Scientist: The target is a tetratricopeptide repeat protein from Pseudomonas: MTTKLKIARNHLEHGRLSSALKILKPLSEAGNAEAMFLHSTFSIAKTENDEEFDSRRLTLLKKSADLGFPEAIYELAVCYDTGDLVDQDQEHAAKLFEKACIGGFPHAEFMHGLNLYYGYHGITRDENAGLKLIRRAQEAGVPEAHEFLEKIS

The starting nanobody, numbered sequentially along its chain, is: QVQLQESGGGLVQAGDSLRLSCAASGRPISRYAMGWFRQAPGKEREFVAASNGDTNYADSVKGRFTISRNNAKNTVYLQMNSLKPEDTAVYYCVAAHRTIFGYVSSEEAYAYWGQGTQVTVSS

Predicted complex (target, then binder):
């Protein structure tokens, strides 16, 4: 299971979409949350129109997020934050960023950290708690966290 | 659906520069990974450059070609410097749904293709 998912990710990194799909489709259909998430990230030309892809992507993100996969929760948060695939709702996005942060996803640590630092989107401002999360995101390799910390130093 | 139209191709001499433009309509280019492929006579289509957050280039053009975009004008550009006869090809503007993996060099990712613009580089 984990080895197959690593292989699928490597295919996606190198643009071998059909090879990735051969691995991901049966795992996604069997209820694997990471496979659902990974399948949500791409479309193969001539197999779907934009509306079909948007619908499938949202469905898979919601299912993967409902199973607690933090990267899917994060991506769904980005959809609400920007109004992509769903109507924009930045307060709902902030709650999802927090949930993905608790699940340990580093980009969500950065986003929730920013919301705490500034008090955005219904999050009560706590500058010290925000900085702590942003430093954790930097240590985990999030480039935007590094850039933020450089700016405020 | 997005529609793509290239312009700026032509006949130039080795060492010259040329800038290709790709005007997009129907949907904002911010929703897509945008790129360029080319096909030389008698050869397979090959990846040239892509923009999807970051930029990526084929080894054969790295350092000479620059992809850029202007979202406000819904336009993508390929600046081609130090052109060589082996750069002679039909150049296609392409669009794929965005991916979190930074770029997509695979032809199978690109659902939308322009008609192509001919670039001919003479010695």
């Amino acid at each position: 299971m984990t080895t197959k998912l690593k292989i699928a990710r490597n295919h996606l990194e190198h643009g071998r979409l059909s090879s990735a799909l051969k691995i991901l489709k049966p795992l996604s259909e069997a209820g694997n949350a990471e496979a659902m998430f990974l399948h949500s990230t791409f479309s193969i030309a001539k197999t779907e129109n934009d509306e079909e892809f948007d619908s499938r992507r949202l469905t898979l993100l919601k299912k993967s997020a409902d199973l607690g996969f933090p990267e899917a929760i994060y991506e769904l948060a980005v959809c609400y934050d920007t109004g992509d695939l769903v109507d924009q709702d930045q307060e709902h996005a902030a709650k999802l960023f927090e949930k993905a942060c608790i699940g340990g996803f580093p980009h969500a640590e950065f986003m929730h950290g920013l919301n705490l630092y500034y008090g955005y989107h219904g999050i009560t401002r706590d500058e010290n708690a925000g900085l702590k999360l942003i430093r954790r995101a930097q240590e985990a390799g999030v480039p935007e966290a590094h850039e933020f910390l450089e700016k405020i130093s | 659906q997005v529609q793509l139209q290239e312009s700026g191709g032509g006949l130039v001499q080795a060492g010259d520069s040329l800038r290709l433009s790709c005007a997009a309509s129907g949907r904002p280019i911010s929703r897509y990974a945008m790129g360029w492929f080319r096909q030389a006579p008698g050869k397979e289509r090959e990846f040239v450059a892509a923009s999807n957050g970051d930029t990526n280039y084929a080894d054969s053009v790295k350092g000479r070609f620059t992809i850029s975009r202007n979202n406000a004008k819904n336009t993508v550009y390929l600046q081609m410097n130090s052109l060589k006869p082996e750069d002679t090809a039909v150049y296609y503007c392409v669009a794929a749904h965005r991916t979190i993996f930074g770029y997509v060099s695979s032809e199978e990712a690109y659902a939308y293709w322009g008609q192509g613009t001919q670039v001919t580089v003479s010695s």

Colleague: Every structure and outcome here is a computed prediction, not an assay measurement.

Scientist: The first round makes F101S and E108W in CDR3. F101 rests against target L12, E13 and L38. E108 lies against target L17 and S18, hydrogen-bonding to their backbone and the S18 side chain, and pairs backbones with target A45. What happens?

Colleague: The pair is predicted to weaken binding sharply, and no reliable pose emerges. Losing an aromatic contact or a hydrogen-bonding carboxylate could each be responsible.

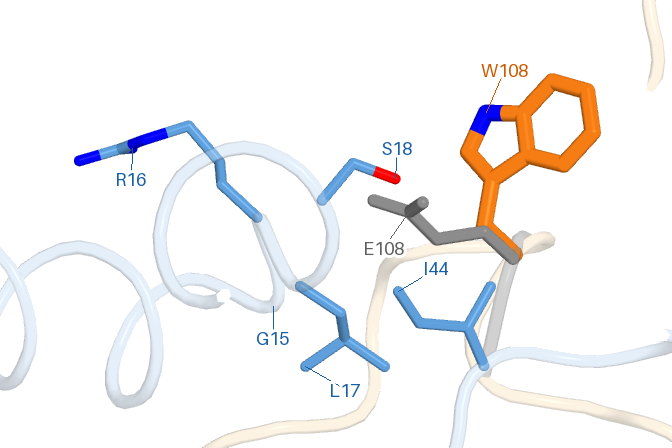
E108W laid onto the earlier pose near target G15 to S18 and I44, with the old side chain gray, the new one orange and target residues blue. Only one of the repeated predictions is pictured each time, with dashes for its possible hydrogen bonds; the text follows the consensus of the predictions, so the two can differ.

Scientist: Next is S106L in CDR3, where serine sits against target G15 and hydrogen-bonds to its backbone.

Colleague: Predicted binding is far weaker, with the placement uncertain. Leucine may be too large so close to the target's backbone.

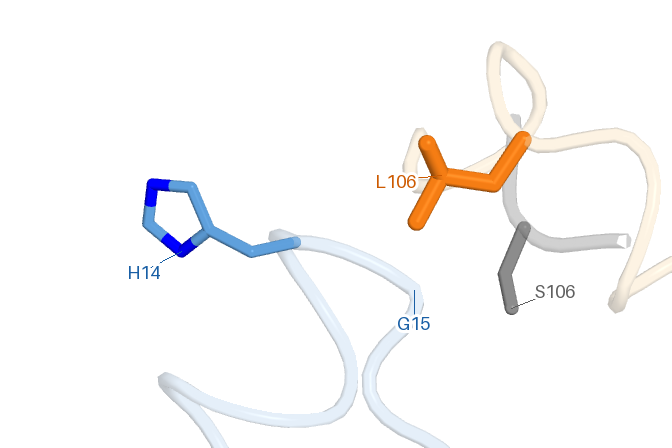
S106L beside target H14 and G15.

Scientist: What about E108D, keeping the charge that faces target L17 and S18?

Colleague: It is predicted to weaken binding, and leaves no dependable pose. Aspartate is one carbon shorter, so it probably cannot reach the same hydrogen-bond partners.

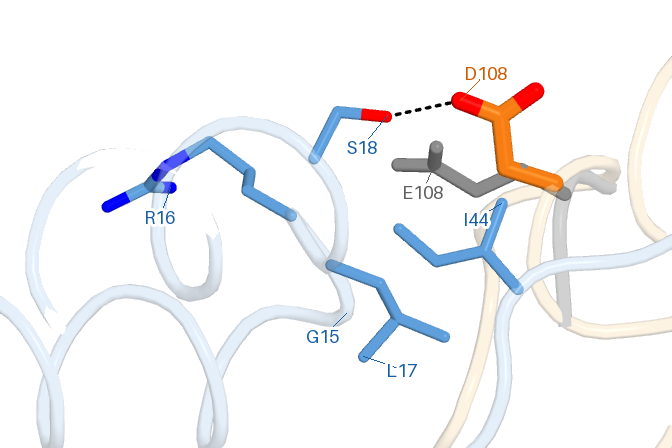
E108D near target G15 to S18 and I44.

Scientist: Now R31I in CDR1 and V104R in CDR3. R31 forms salt bridges with target D54 and D84, while V104 only grazes target G15.

Colleague: Together they weaken predicted binding, and the docking is unclear. Isoleucine cannot form salt bridges, though the bulky new arginine may also contribute.

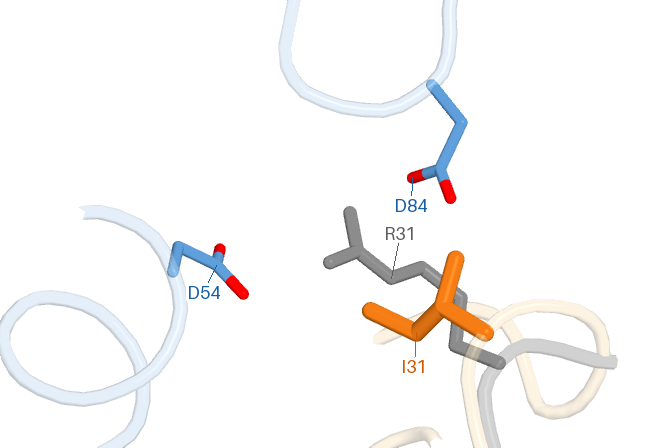
R31I with target D54 and D84.

Scientist: And A109N? This CDR3 alanine lightly touches target L17, S43 and A45.

Colleague: Binding is predicted to weaken. Asparagine settles against target L17 and binder Y103 meets target H14, but binder S106 leaves target G15 and framework Q1 loses its hydrogen bond to target E51. The extra bulk may displace the loop.

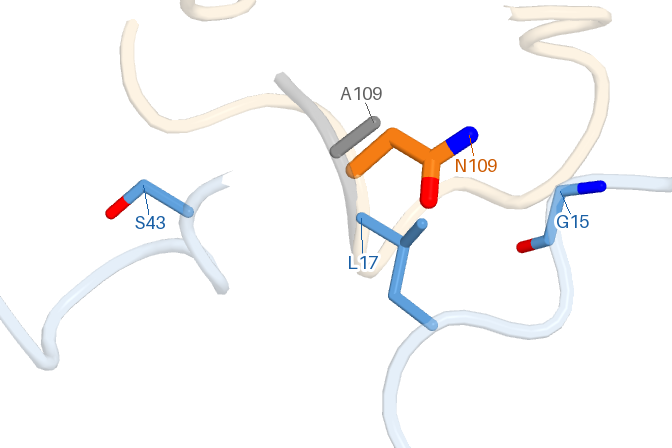
A109N among target G15, L17 and S43.

Scientist: S106F puts a ring in place of the serine bonded to target G15. How does it fare?

Colleague: It is predicted to weaken binding greatly, with no convincing pose. As with leucine, crowding is a likely cause.

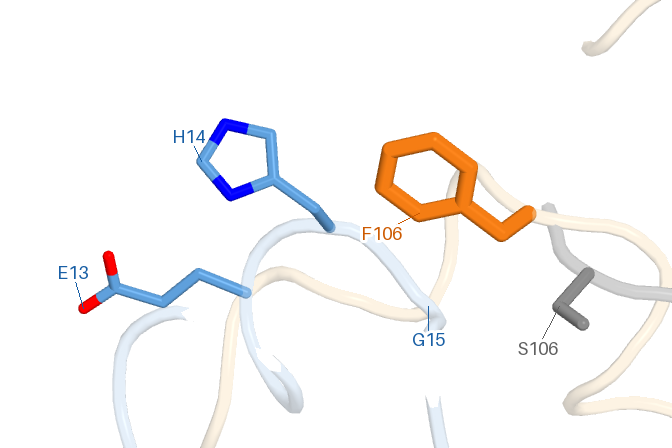
S106F near target E13, H14 and G15.

Scientist: Suppose R31Y replaces the arginine bridging to target D54 and D84, and A109F the alanine beside target L17, S43 and A45.

Colleague: Predicted binding falls steeply, and the arrangement is unresolved. Lost charge and added bulk are both plausible culprits.

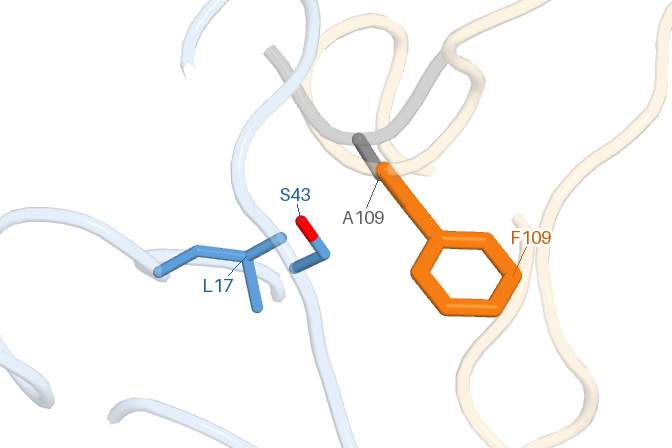
A109F beside target L17 and S43.

Scientist: Then come T99S, E108P and Y112W, all in CDR3. T99 brushes target T41, E108 bonds to target L17, S18 and A45, and Y112 leans on target D50 with a hydrogen bond.

Colleague: These are predicted to weaken binding severely, without a trustworthy pose. Proline lacks both the carboxylate and a backbone NH, but the blame cannot be divided.

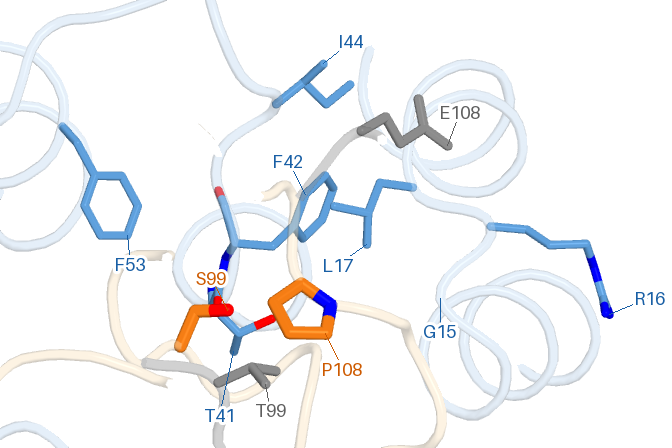
E108P and T99S laid onto the earlier pose, near target G15 to L17, T41, F42, I44 and F53.

Scientist: How about R31L, F101M and Y112M? The old residues meet the target's D54 and D84, its L12, E13 and L38, and its D50, respectively.

Colleague: Much weaker binding is predicted, and the nanobody has no settled position. Neither leucine nor methionine can supply the old polar bonds to those aspartates, which may explain it.

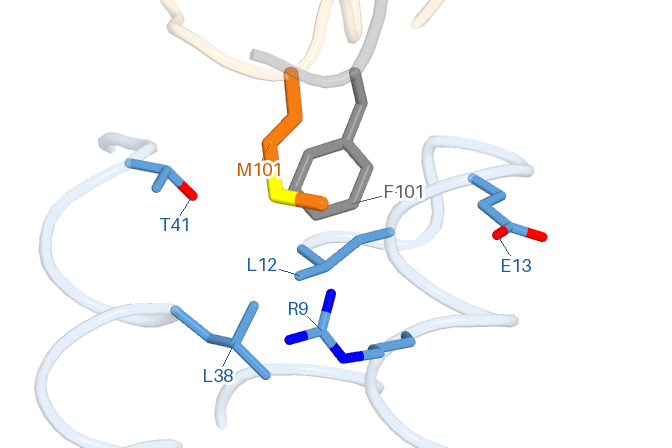
F101M among target R9, L12, E13, L38 and T41.

Scientist: This round combines F101M, at the same target L12, E13 and L38 patch, with Y32F and Y110G. Y32 in CDR1 hydrogen-bonds to target D50, and Y110 in CDR3 skims target A45.

Colleague: The set is predicted to weaken binding substantially, and the pose is in doubt. Phenylalanine lacks tyrosine's hydroxyl and glycine may loosen the loop, but no change is isolated.

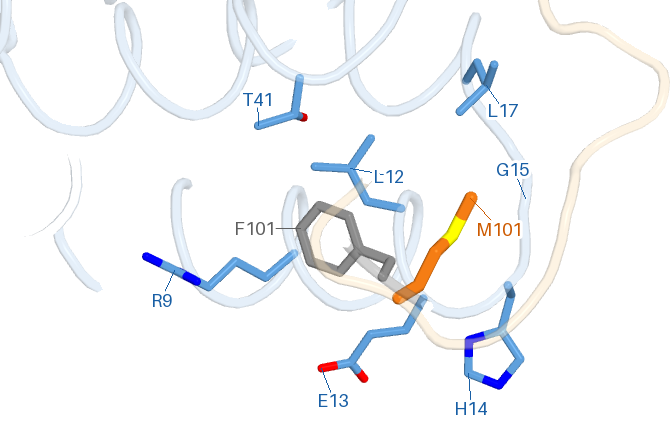
F101M near target R9, L12 to G15, L17 and T41.

Scientist: What does A109H do where alanine just reaches target L17, S43 and A45?

Colleague: It weakens predicted binding, although histidine presses against target L17. With asparagine, that suggests a small residue suits this spot better than added contact does.

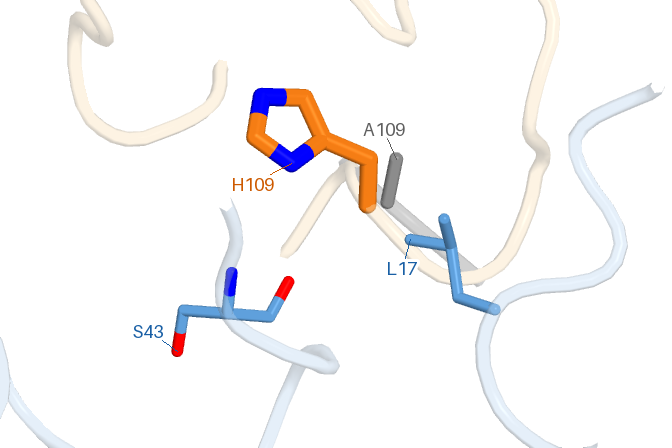
A109H beside target L17 and S43.

Scientist: Take V104T with E108M. Valine hardly meets target G15, while glutamate bonds to target L17, S18 and A45.

Colleague: Binding is predicted to weaken, with no clear docking. Methionine has the length but no carboxylate, so glutamate's reach and polarity may both matter. Threonine's share is unknown.

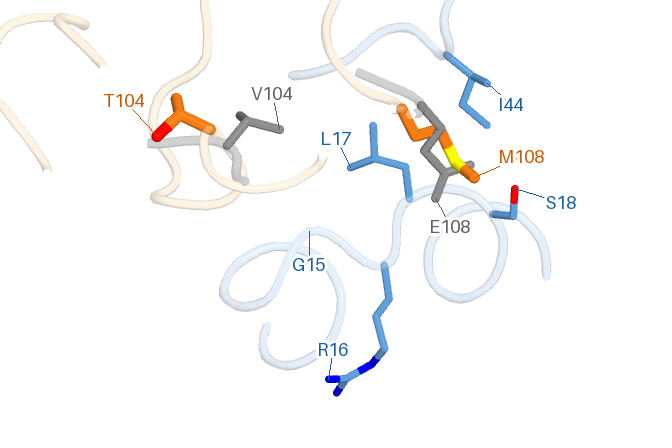
E108M and V104T near target G15 to S18 and I44.

Scientist: The starting design is still the incumbent. What if S106G removes the side chain that bonds to target G15?

Colleague: That is predicted to strengthen binding, and it becomes the incumbent. Glycine only brushes target G15. Binder Q1 loses its bond to target E51, binder R31 its bridge to target D84, and binder Y112 its close fit against target D50. Those losses don't explain a gain. Given leucine and phenylalanine, I infer that the loop benefits from room or flexibility here.

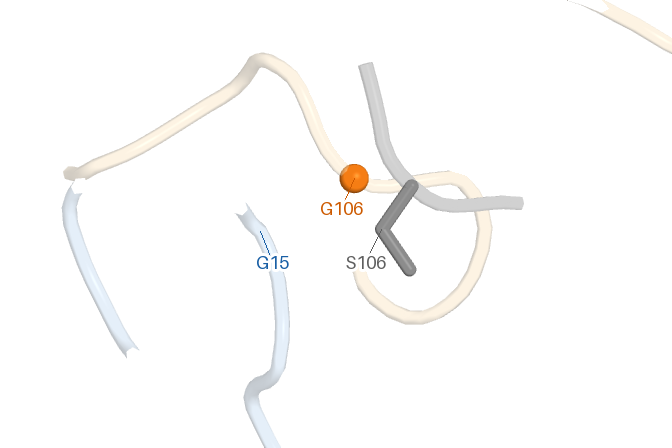
S106G beside target G15.

Scientist: On that background come H97I, Y110I and Y112N in CDR3. H97 nestles against target S43, D50 and F53. Both it and Y112 hydrogen-bond to D50, and Y110 grazes target A45.

Colleague: They are predicted to weaken binding heavily, and no pose is credible. Isoleucine cannot replace histidine's side-chain bond and asparagine is shorter than tyrosine, so the hold on target D50 may suffer.

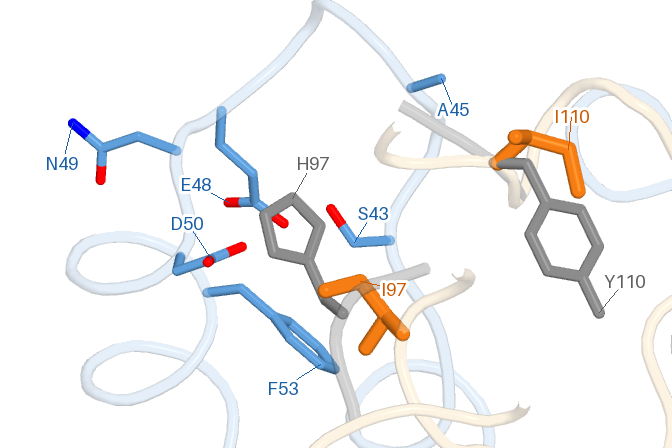
H97I and Y110I near target S43, A45, E48 to D50 and F53.

Scientist: Next are R98L, I100S and F101H in CDR3. The incumbent's modelled contacts differ from the start here: R98 bridges to target D84, I100 touches target V78, and F101 lies against target Y74 and E75.

Colleague: The trio is predicted to strengthen binding, so all three carry forward. L98 rests on target F42, while S100 and H101 find no consistent partner. Binder R27 in CDR1 gains a salt bridge to target D54, binder R31 regains target D84, and binder H97 pairs backbones with target S43. The loop may be reseating, but no single change earns the credit.

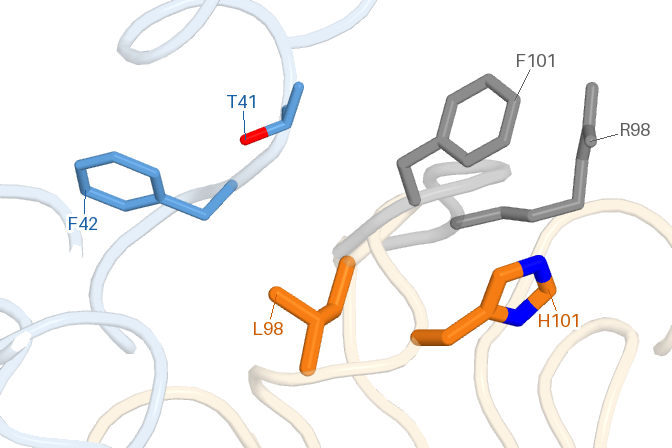
F101H and R98L near target T41 and F42, with the old binder laid onto the new pose.

Scientist: What about Y103N and Y112H? Y103 in CDR3 lies against target L12 and E13, and Y112 hydrogen-bonds to target D50.

Colleague: Stronger binding is predicted, making this the incumbent. N103 pairs backbones with target L12, bonds to the backbone of target E13, and fits against E13 and target H14. H112 keeps the bond to target D50 and sits closely against it. Binder Q1 and V2 also gain bonds to D50, and binder H101 reaches target F37, though binder L98 eases away from target F42. Smaller polar side chains may allow a closer approach at either site.

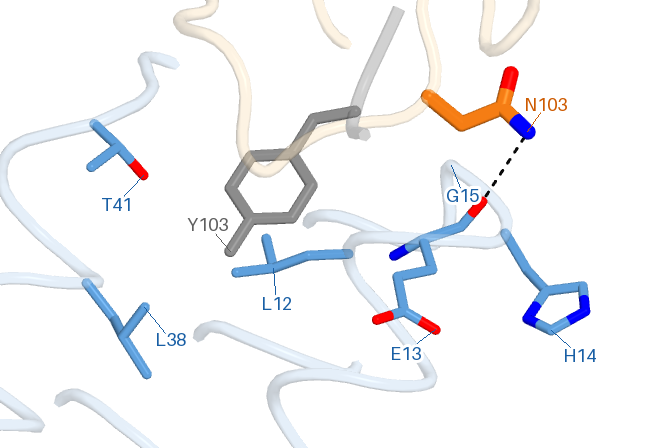
Y103N among target L12 to G15, L38 and T41.

Scientist: Now L98I and H112Y. L98 lightly touches target L17, T41 and F42, while H112 is snug against target D50 and bonded to it.

Colleague: This is predicted to weaken binding markedly. I98 skims target T41 and F42, and Y112 keeps the hydrogen bond without the close fit. Binder Q1 and V2 lose their bonds to target D50, and binder H101 leaves target F37. That is consistent with histidine suiting position 112, although isoleucine's branching could also disturb the loop.

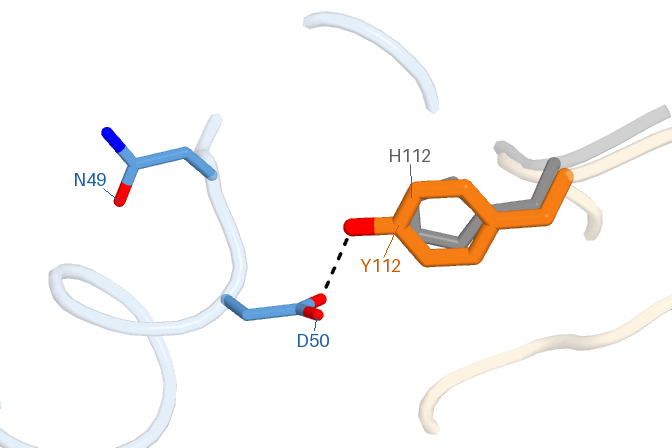
H112Y beside target N49 and D50.

Scientist: And H97L with Y110W? H97 contacts target S43, D50 and F53, bonding to the S43 backbone and to D50. Y110 just reaches target A45.

Colleague: Predicted binding weakens by a wide margin. L97 still touches target D50 and F53 but loses the hydrogen bonds, and W110 remains marginal at target A45. Binder Q1 and V2 lose their bonds to D50, and binder R27 its close fit there. Histidine probably helps organize this cluster, though tryptophan's effect is not separated.

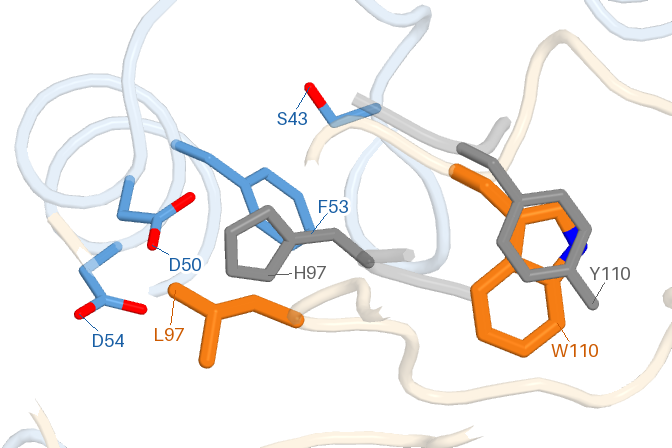
H97L and Y110W near target S43, D50, F53 and D54.

Scientist: Which design is best overall?

Colleague: The one carrying R98L, I100S, F101H, Y103N, S106G and Y112H, with a confidently modelled interface and far stronger predicted binding than the start: QVQLQESGGGLVQAGDSLRLSCAASGRPISRYAMGWFRQAPGKEREFVAASNGDTNYADSVKGRFTISRNNAKNTVYLQMNSLKPEDTAVYYCVAAHLTSHGNVSGEEAYAHWGQGTQVTVSS

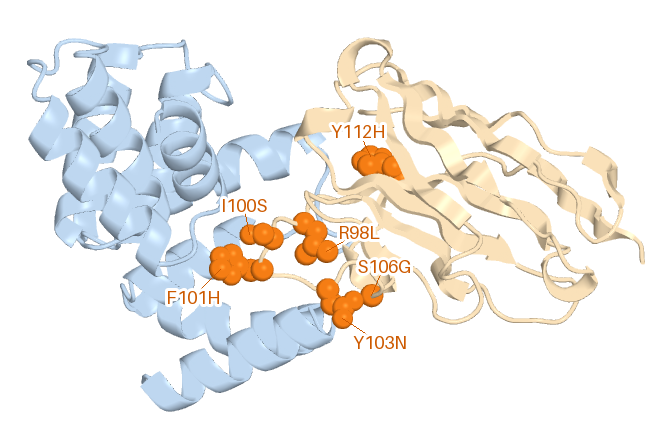
The final complex, with the target pale blue, the binder pale orange and the changed side chains as orange spheres.

Scientist: So what does this target want from a binder?

Colleague: The predictions favor polar partners around target D50: binder Y32, H97 and H112, the arginine at 27, and the chain's first residues. Binder R27 and R31 supply positive charge to target D54, and R31 also to target D84. Binder 108 favors glutamate, long and polar enough to bond to target L17 and S18.

Backbone pairing secures CDR3, with binder H97, T99, N103 and E108 meeting target S43, T41, L12 and A45, respectively. Binder H101 rests on target F37 and bonds to target E71. Small residues are favored at binder 106 and 109, glycine and alanine, so avoid bulk there. Also avoid shortening E108 or putting hydrophobic residues at binder 31 and 97, although the evidence for those last positions comes only from combined changes.